Target sequence: MAKQCTRLLVCTKGKHCSANDGPSVLKKLRRTIERCELDQFFKVKKSGCLGYCRYAPVISVESYGFYYGKVRESDCQEIIERHLAKKKPLKRLLLPSKKSK

Starting binder sequence: GEEEELEAIQARYFDEFYDVHARLLDRTGSSDEAARKFRRFKRAMRRHYRRYPNDRRAARRFMRRFVREN

The predicted pose of the binder on its target:
């Protein structure tokens, strides 16, 4: 069903995300998904501030409710492959929960 | 056209197509190889669907067989 697509939000706006390659990460994610024949399984949208600006570039994995930070273009393929295989989040990029205060 | 037809088939079998791609990636360990095999899968599935458009069990058997053999 359409609800089963993995939804990825990439912060590309605001001072930190635009200055820290958010747009380049967005572009790389989209290109990776297209190259791997996964467009029908992943939806990638740009976003404003996600509340983790000092960790830019930030990706929200909205389908699972967690965030990756300090994402580089070279991380995009591994992110996609882990979520396709339904494996655990990529720990090295995983941001702390906003509720863990 | 062919792309519209594949989109309809994929919408009908979304979970199965997702699993086929995921299993091809797991077996090959290569995103590029999995994509190549998934393109072959989509073509083969389109031909199968034209022959048996209303037989969901046959479609699922075909998809399992494709993954096993590729």
């Amino acid at each position: 069903m359409a609800k089963q697509c993995t939804r990825l939000l990439v912060c590309t706006k605001g001072k930190h995300c635009s200055a820290n390659d958010g747009p380049s990460v967005l572009k790389k994610l989209r290109r990776t998904i297209e190259r791997c024949e996964l467009d029908q399984f992943f939806k990638v949208k740009k976003s404003g501030c996600l509340g983790y600006c000092r960790y830019a570039p930030v990706i929200s994995v909205e389908s699972y409710g967690f965030y990756y930070g300090k994402v580089r273009e070279s991380d995009c393929q591994e992110i996609i492959e882990r979520h396709l295989a339904k494996k655990k989040p990529l720990k090295r990029l995983l941001l702390p929960s906003k509720k863990s205060k | 056209g062919e792309e519209e037809e594949l989109e309809a088939i994929q919408a009908r079998y979304f979970d199965e197509f997702y699993d086929v791609h995921a299993r091809l990636l797991d077996r090959t360990g290569s995103s590029d190889e999995a994509a190549r095999k998934f393109r072959r899968f989509k073509r083969a599935m389109r031909r199968h669907y034209r022959r048996y458009p209303n037989d969901r069990r046959a479609a699922r058997r075909f998809m399992r067989r494709f993954v096993r053999e590729n």

The target is a bacterial protein with a (2Fe-2S) ferredoxin domain, and the binder is a 70-residue minibinder. The site includes the target's hydrophobic Leu38, Phe41 and Leu84, surrounded by polar residues such as Arg35, Glu37, Gln40, Glu81 and Lys86. The binder meets it with helices 1 and 2.

All structures and binding outcomes here are computed, and none is confirmed by measurement. Each trial is compared with the baseline, the best design so far.

## Trial 1: Positions 15, 32 and 39

The binder's Asp15 grazes the target's Met1, while Asp32 and Arg39 form salt bridges with the target's Arg35 and Glu37. Would combining Asp15 to Gln, Asp32 to Tyr and Arg39 to His weaken binding?

Result: Yes, predicted binding is weaker, and the model cannot place the binder reliably. Losing charge pairs may matter, but no single change can be blamed. The baseline stays.

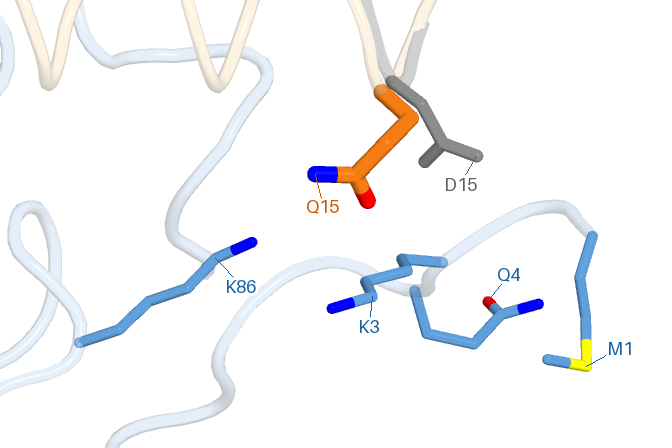
Asp15 to Gln near the target's Met1, Lys3, Gln4 and Lys86, with the old side chain gray, the new one orange and target residues blue. The close-ups each come from a single predicted structure, whose polar contacts are dashed; the text follows the consensus of the predictions, so the two can differ.

## Trial 2: Position 18

Tyr18, on helix 1, lies against the target's Phe41, Leu84 and Lys86 and hydrogen bonds to the backbone of His83 and Leu84. What is the binding outcome of Tyr18 to Gln?

Result: A predicted improvement, and the new baseline. Gln keeps the Phe41 and Leu84 contacts and the bond to Leu84. The slimmer side chain may free the target's Lys86, which now pairs with the binder's Asp15. The binder's Ser31 also trades a hydrogen bond with the target's Glu81 for one with Arg35.

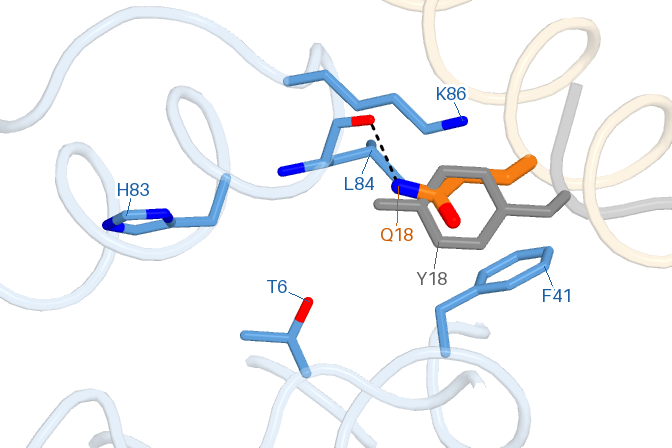
Tyr18 to Gln, with the target's Phe41, His83, Leu84 and Lys86.

## Trial 3: Position 10

Gln10, on helix 1, rests against the target's Gln40 and hydrogen bonds to it. Does Gln10 to His leave the target more firmly bound?

Result: No, less firmly, the model predicts, so Gln stays. His keeps the bond and also reaches the target's Phe41, while the binder's Phe14 shifts from the target's Cys5 to Lys3. The ring may be nudging its neighbour out of place.

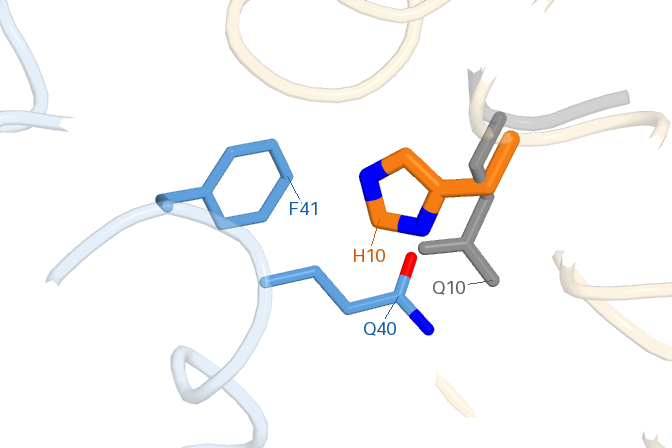
Gln10 to His beside the target's Gln40 and Phe41.

## Trial 4: Position 11

Ala11, on helix 1, only brushes the target's Gln4. In which direction does Ala11 to Ile push binding?

Result: Sharply downward in the prediction, and the change is dropped. No dependable bound structure emerges. Ile may be too bulky here, though there are no contacts to confirm it.

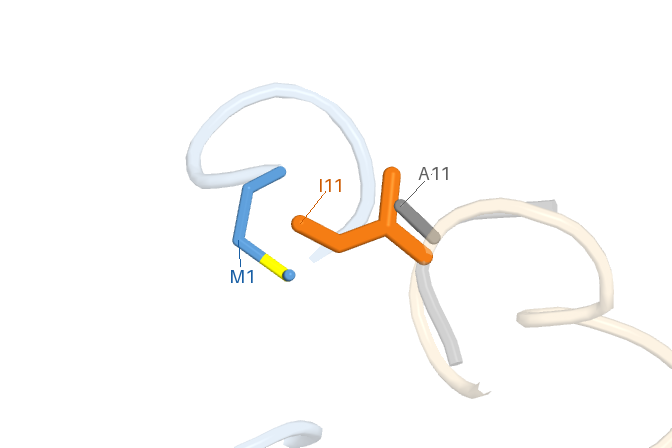
Ala11 to Ile, laid onto the earlier design's pose, near the target's Met1.

## Trial 5: Position 11

The baseline still has Ala11 at the fringe of the target's Gln4. How does Ala11 to Ser affect the bound state?

Result: Its predicted stability is essentially unaltered. Ser makes no lasting contact with the target, so its hydroxyl apparently adds nothing. Ala stays.

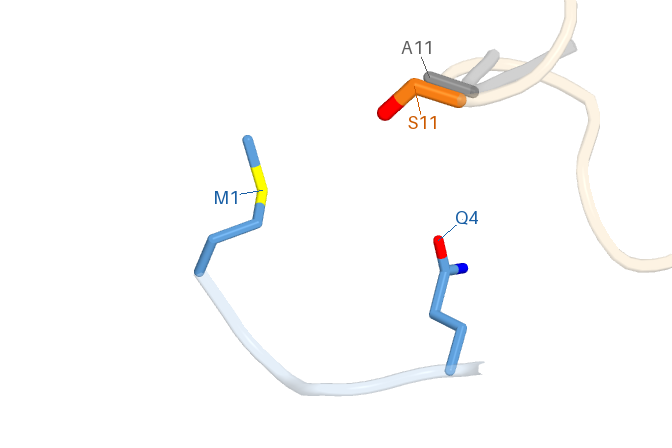
Ala11 to Ser near the target's Met1 and Gln4.

## Trial 6: Position 7

Glu7, early in helix 1, has no consistent contact with the target. Should a variant with Glu7 to Ile bind worse than the baseline?

Result: Yes, it is predicted to bind far worse, and its placement becomes uncertain. Contacts do not explain this, although swapping a helix-friendly charged residue for a branched, greasy one could unsettle the binder itself. Glu stays.

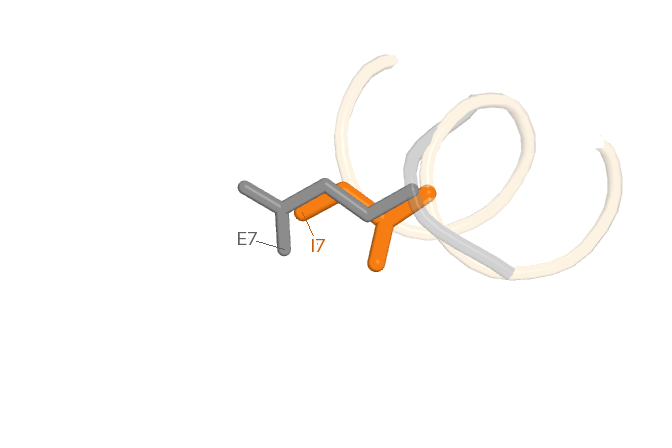
Glu7 to Ile, with no target residue close enough to draw.

## Trial 7: Positions 10 and 15

The binder's Gln10 hydrogen bonds to the target's Gln40, and Asp15 pairs with the target's Lys86. Would Gln10 to Ala plus Asp15 to Asn bind less well?

Result: No, the pair is predicted to bind better, and both changes join the baseline. Ala10 and Asn15 only skim their former partners, so contacts do not account for the gain. Exposed polar bonds are often worth little because water competes for them, which may explain why these are expendable.

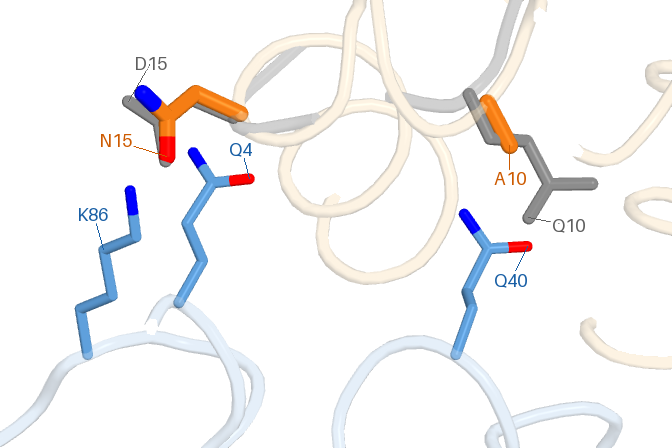
Gln10 to Ala and Asp15 to Asn, with the target's Gln4, Gln40 and Lys86.

## Trial 8: Position 18

The binder's Gln18 touches the target's Phe41 and Leu84 and bonds to the Leu84 backbone. What does Gln18 to Phe do to binding?

Result: A predicted reduction, so Gln stays. Phe contacts Phe41, Leu84 and Lys86 but cannot make the backbone bond. Since Tyr makes that bond and still trails Gln, the position probably prefers a side chain that is both slender and polar.

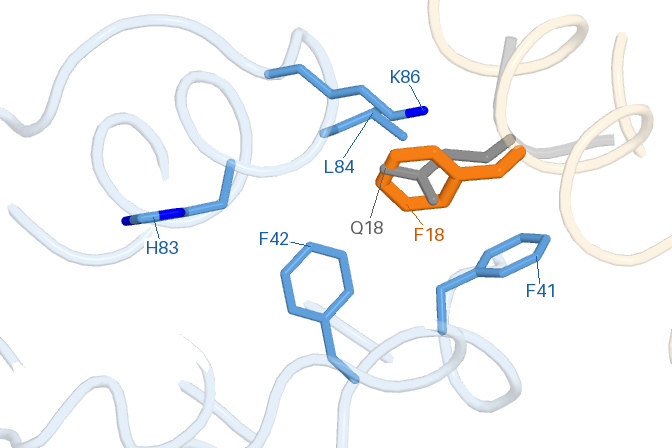
Gln18 to Phe among the target's Phe41, His83, Leu84 and Lys86.

## Trial 9: Position 21

His21, on helix 1, nestles against the target's Leu38, Phe41 and Leu84 and hydrogen bonds to the Cys36 backbone. Does His21 to Val hold the target more firmly?

Result: No, far less firmly in the model, and His stays. Val keeps the hydrophobic partners but loses Cys36, and the binder's Ala35 loses touch with the target's Glu37. Val is probably too short to span this space.

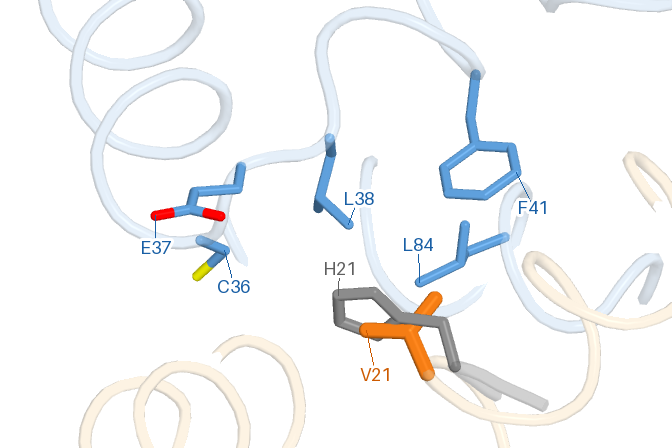
His21 to Val, with the target's Cys36, Leu38, Phe41 and Leu84.

## Trial 10: Position 31

Ser31, on helix 2, hydrogen bonds to the target's Arg35. Which way does Ser31 to Leu move binding?

Result: Upward, by prediction, and Leu enters the baseline. It lies against the target's Cys36, Leu38, Gln77 and Glu81. Covering that surface seems to outweigh losing the hydrogen bond and a contact between the binder's Gln18 and the target's Leu84.

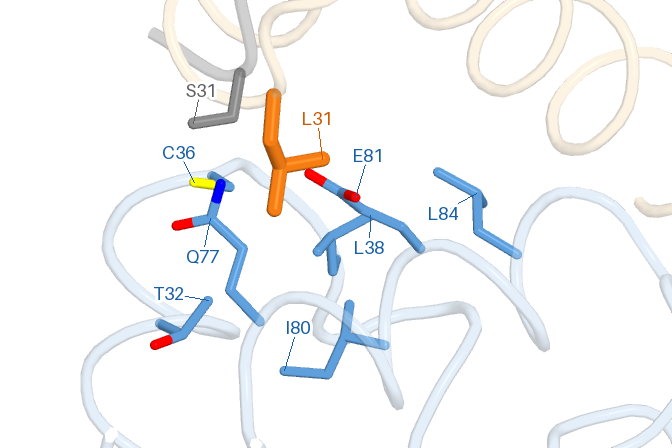
Ser31 to Leu among the target's Cys36, Leu38, Gln77 and Glu81.

## Trial 11: Position 14

Phe14, on helix 1, sits against the target's Gln4, Cys5 and Phe41. What is the impact of Phe14 to His on the bound state?

Result: The modelled complex is about as stable, and Phe stays. His retains only Phe41, and the binder's Gln18 and Asp19 lose contact with the target's Lys86. A fully hydrophobic ring seems unnecessary here.

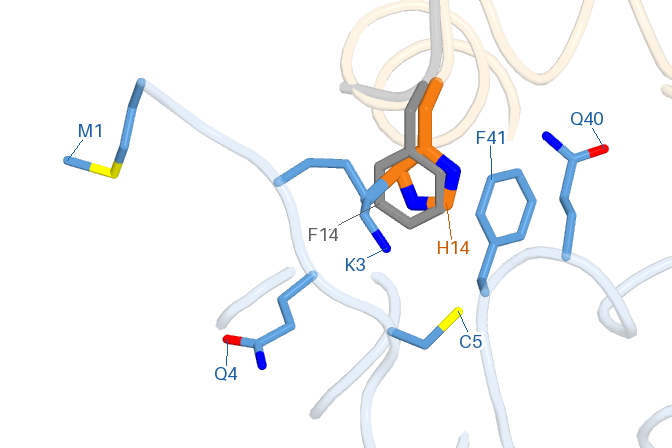
Phe14 to His near the target's Gln4, Cys5 and Phe41.

## Trial 12: Position 11

The binder's Ala11 now makes no regular contact with the target. Should we expect Ala11 to Val to bind worse?

Result: No, predicted binding is about the same, and Ala stays. Val finds no partner either, and the salt bridge from the binder's Asp19 to the target's Lys86 disappears at no evident cost. Branching alone therefore seems not to explain the Ile result, though the baseline has since changed.

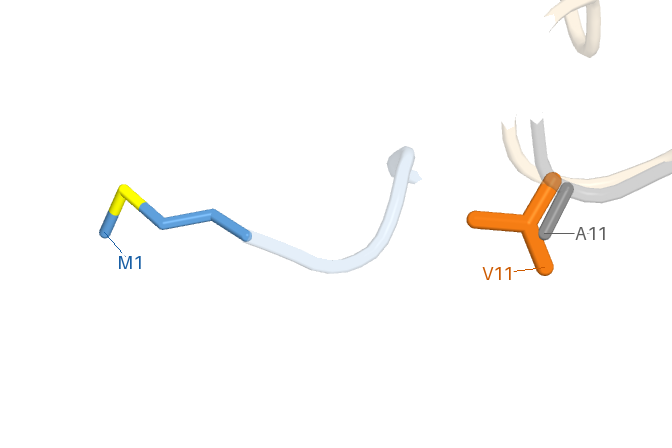
Ala11 to Val near the target's Met1.

## Trial 13: Position 32

Asp32, on helix 2, forms a salt bridge with the target's Arg35. Would Asp32 to Tyr, on its own, bind less well?

Result: No, about as well in the prediction, so Asp stays. Tyr leans on the target's Arg35 and Cys36, perhaps replacing charge pairing with surface contact. This hints that the other changes drove the loss in trial 1, albeit on a different baseline.

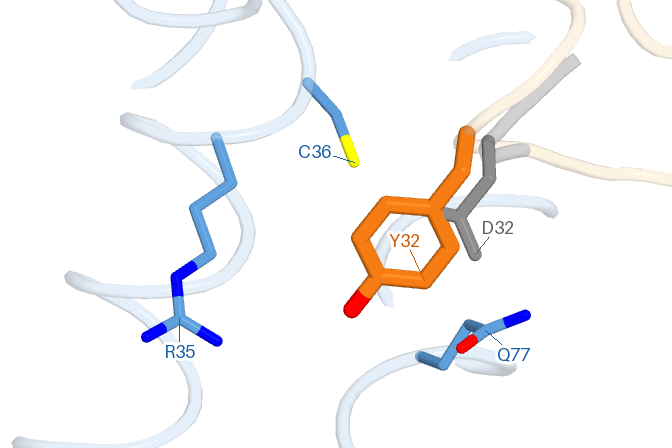
Asp32 to Tyr beside the target's Arg35, Cys36 and Gln77.

## Trial 14: Position 21

The binder's His21 still links the target's Cys36 backbone with Leu38, Phe41 and Leu84. What is the outcome of His21 to Trp?

Result: No meaningful shift in predicted binding, and His stays. Trp touches the same residues without the hydrogen bond, while the binder's Ala22 and Leu31 lose the target's Leu84 and Leu38, respectively. Taken with Val, this suggests that filling the space out to Cys36 matters more than the bond itself.

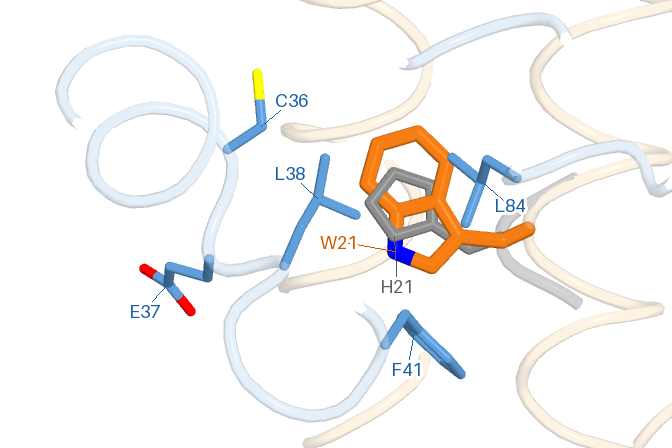
His21 to Trp, with the target's Cys36, Leu38, Phe41 and Leu84.

## Trial 15: Positions 31, 32 and 35

On helix 2, Leu31 covers the target's Cys36, Leu38, Gln77 and Glu81, Asp32 pairs with Arg35, and Ala35 meets Cys36. Do Leu31 to Val, Asp32 to Glu and Ala35 to Gly together tighten binding?

Result: No, the predicted hold is just as firm, and none is adopted. Val loses the target's Leu38, Glu keeps the salt bridge and adds Cys36, and Gly makes only glancing contact. Small gains and losses may cancel.

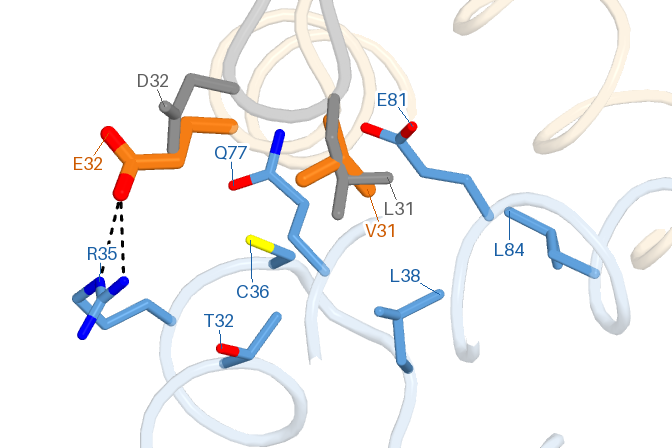
Leu31 to Val and Asp32 to Glu, with the target's Arg35, Cys36, Leu38, Gln77 and Glu81.

## Trial 16: Positions 10 and 31

The binder's Ala10 skims the target's Gln40, and Leu31 fills the patch by the target's Cys36 and Leu38. Where do Ala10 to Gln and Leu31 to Ser, both starting residues, push binding?

Result: Downward, according to the model, so the baseline holds. Hydrogen bonds to the target's Gln40 and Arg35 return, but the packing at position 31 goes. That loss is a plausible cause given trial 10, though the changes are not separated here.

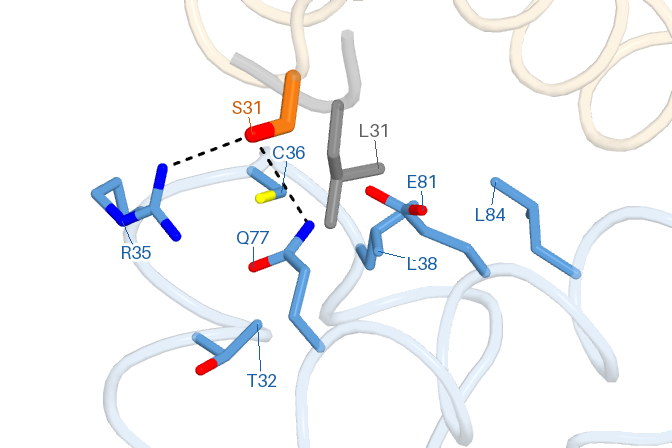
Leu31 to Ser, with the target's Arg35, Cys36, Leu38, Gln77 and Glu81.

## Trial 17: Positions 14, 17 and 35

The binder's Phe14 touches the target's Gln4, Cys5 and Phe41, Phe17 touches Phe41, and Ala35 touches Cys36. How do Phe14 to Asn, Phe17 to Tyr and Ala35 to Gly affect the bound state?

Result: It is predicted to be stabilised, and all three are carried forward. Asn14 hydrogen bonds to the target's Gln40 and Gln4 backbone, and the binder's Ala10 backbone also bonds to Gln40. Tyr17 keeps Phe41, while Gly35 just brushes the target's Cys36 and Glu37. The new polar network may help, but the credit belongs to the set.

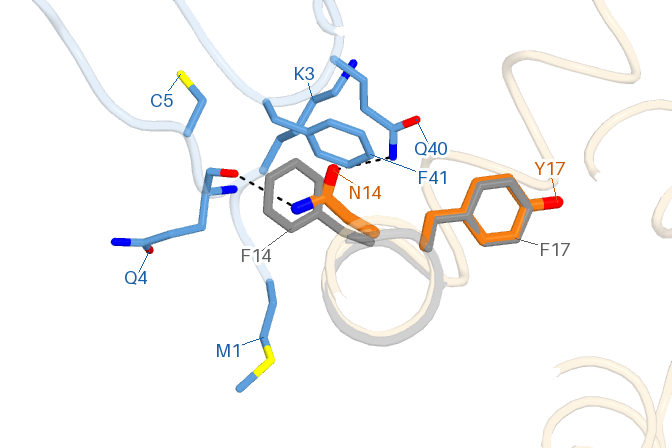
Phe14 to Asn and Phe17 to Tyr near the target's Gln4, Cys5, Gln40 and Phe41.

## Trial 18: Position 35

The binder's Gly35 lightly contacts the target's Cys36 and Glu37. Should Gly35 to Lys bind worse than the baseline?

Result: Yes, far worse by prediction, and Gly stays. Lys presses on both residues and bonds to the target's Arg35 backbone. However, the binder's His21 loses its bond to Cys36, Leu31 loses Leu38, and Asn14 sits less snugly against Gln40. The long side chain probably props the interface open.

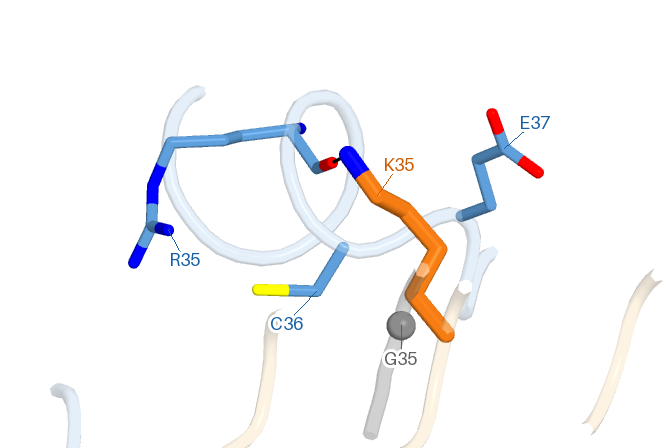
Gly35 to Lys beside the target's Arg35, Cys36 and Glu37.

## The best design

The best design comes from trial 17. It carries Gln10 to Ala, Phe14 to Asn, Asp15 to Asn, Phe17 to Tyr, Tyr18 to Gln, Ser31 to Leu and Ala35 to Gly. It is predicted to bind far better than the start, with a confidently modelled interface.

Final binder sequence: GEEEELEAIAARYNNEYQDVHARLLDRTGSLDEAGRKFRRFKRAMRRHYRRYPNDRRAARRFMRRFVREN

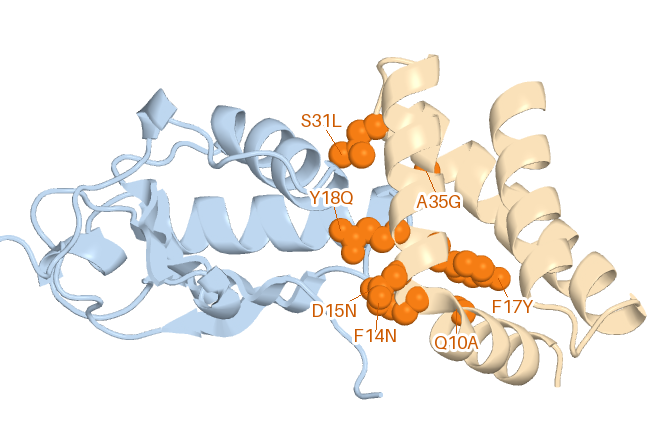
The final complex, with the target pale blue, the binder pale orange and side chains that differ from the start as orange spheres.

## What this target wants

The predictions favor a binder that covers the target's Leu38, Phe41 and Leu84 while meeting nearby backbone with polar groups. Binder position 21 wants a ring that reaches the target's Cys36, either His or Trp. Position 18 prefers slender, polar Gln, and position 31 gains from hydrophobic Leu. Aromatic residues at 17 and 38 sit against the target's Phe41 throughout, though neither is tested alone.

At the rim, the favored design has small Ala at 10 and Asn at 14, both bonding to the target's Gln40, the former through its backbone. Arg39 and Lys42 pair with the target's Glu37, with their individual worth untested, while salt bridges to the target's Arg35 and Lys86 look dispensable.

Position 35 is best kept tiny, as Gly or Ala. The predictions argue against Lys there, Val at 21, Phe or Tyr at 18, His at 10, and Ile at 7 or 11. An added contact appears to help little if it displaces the ones around it.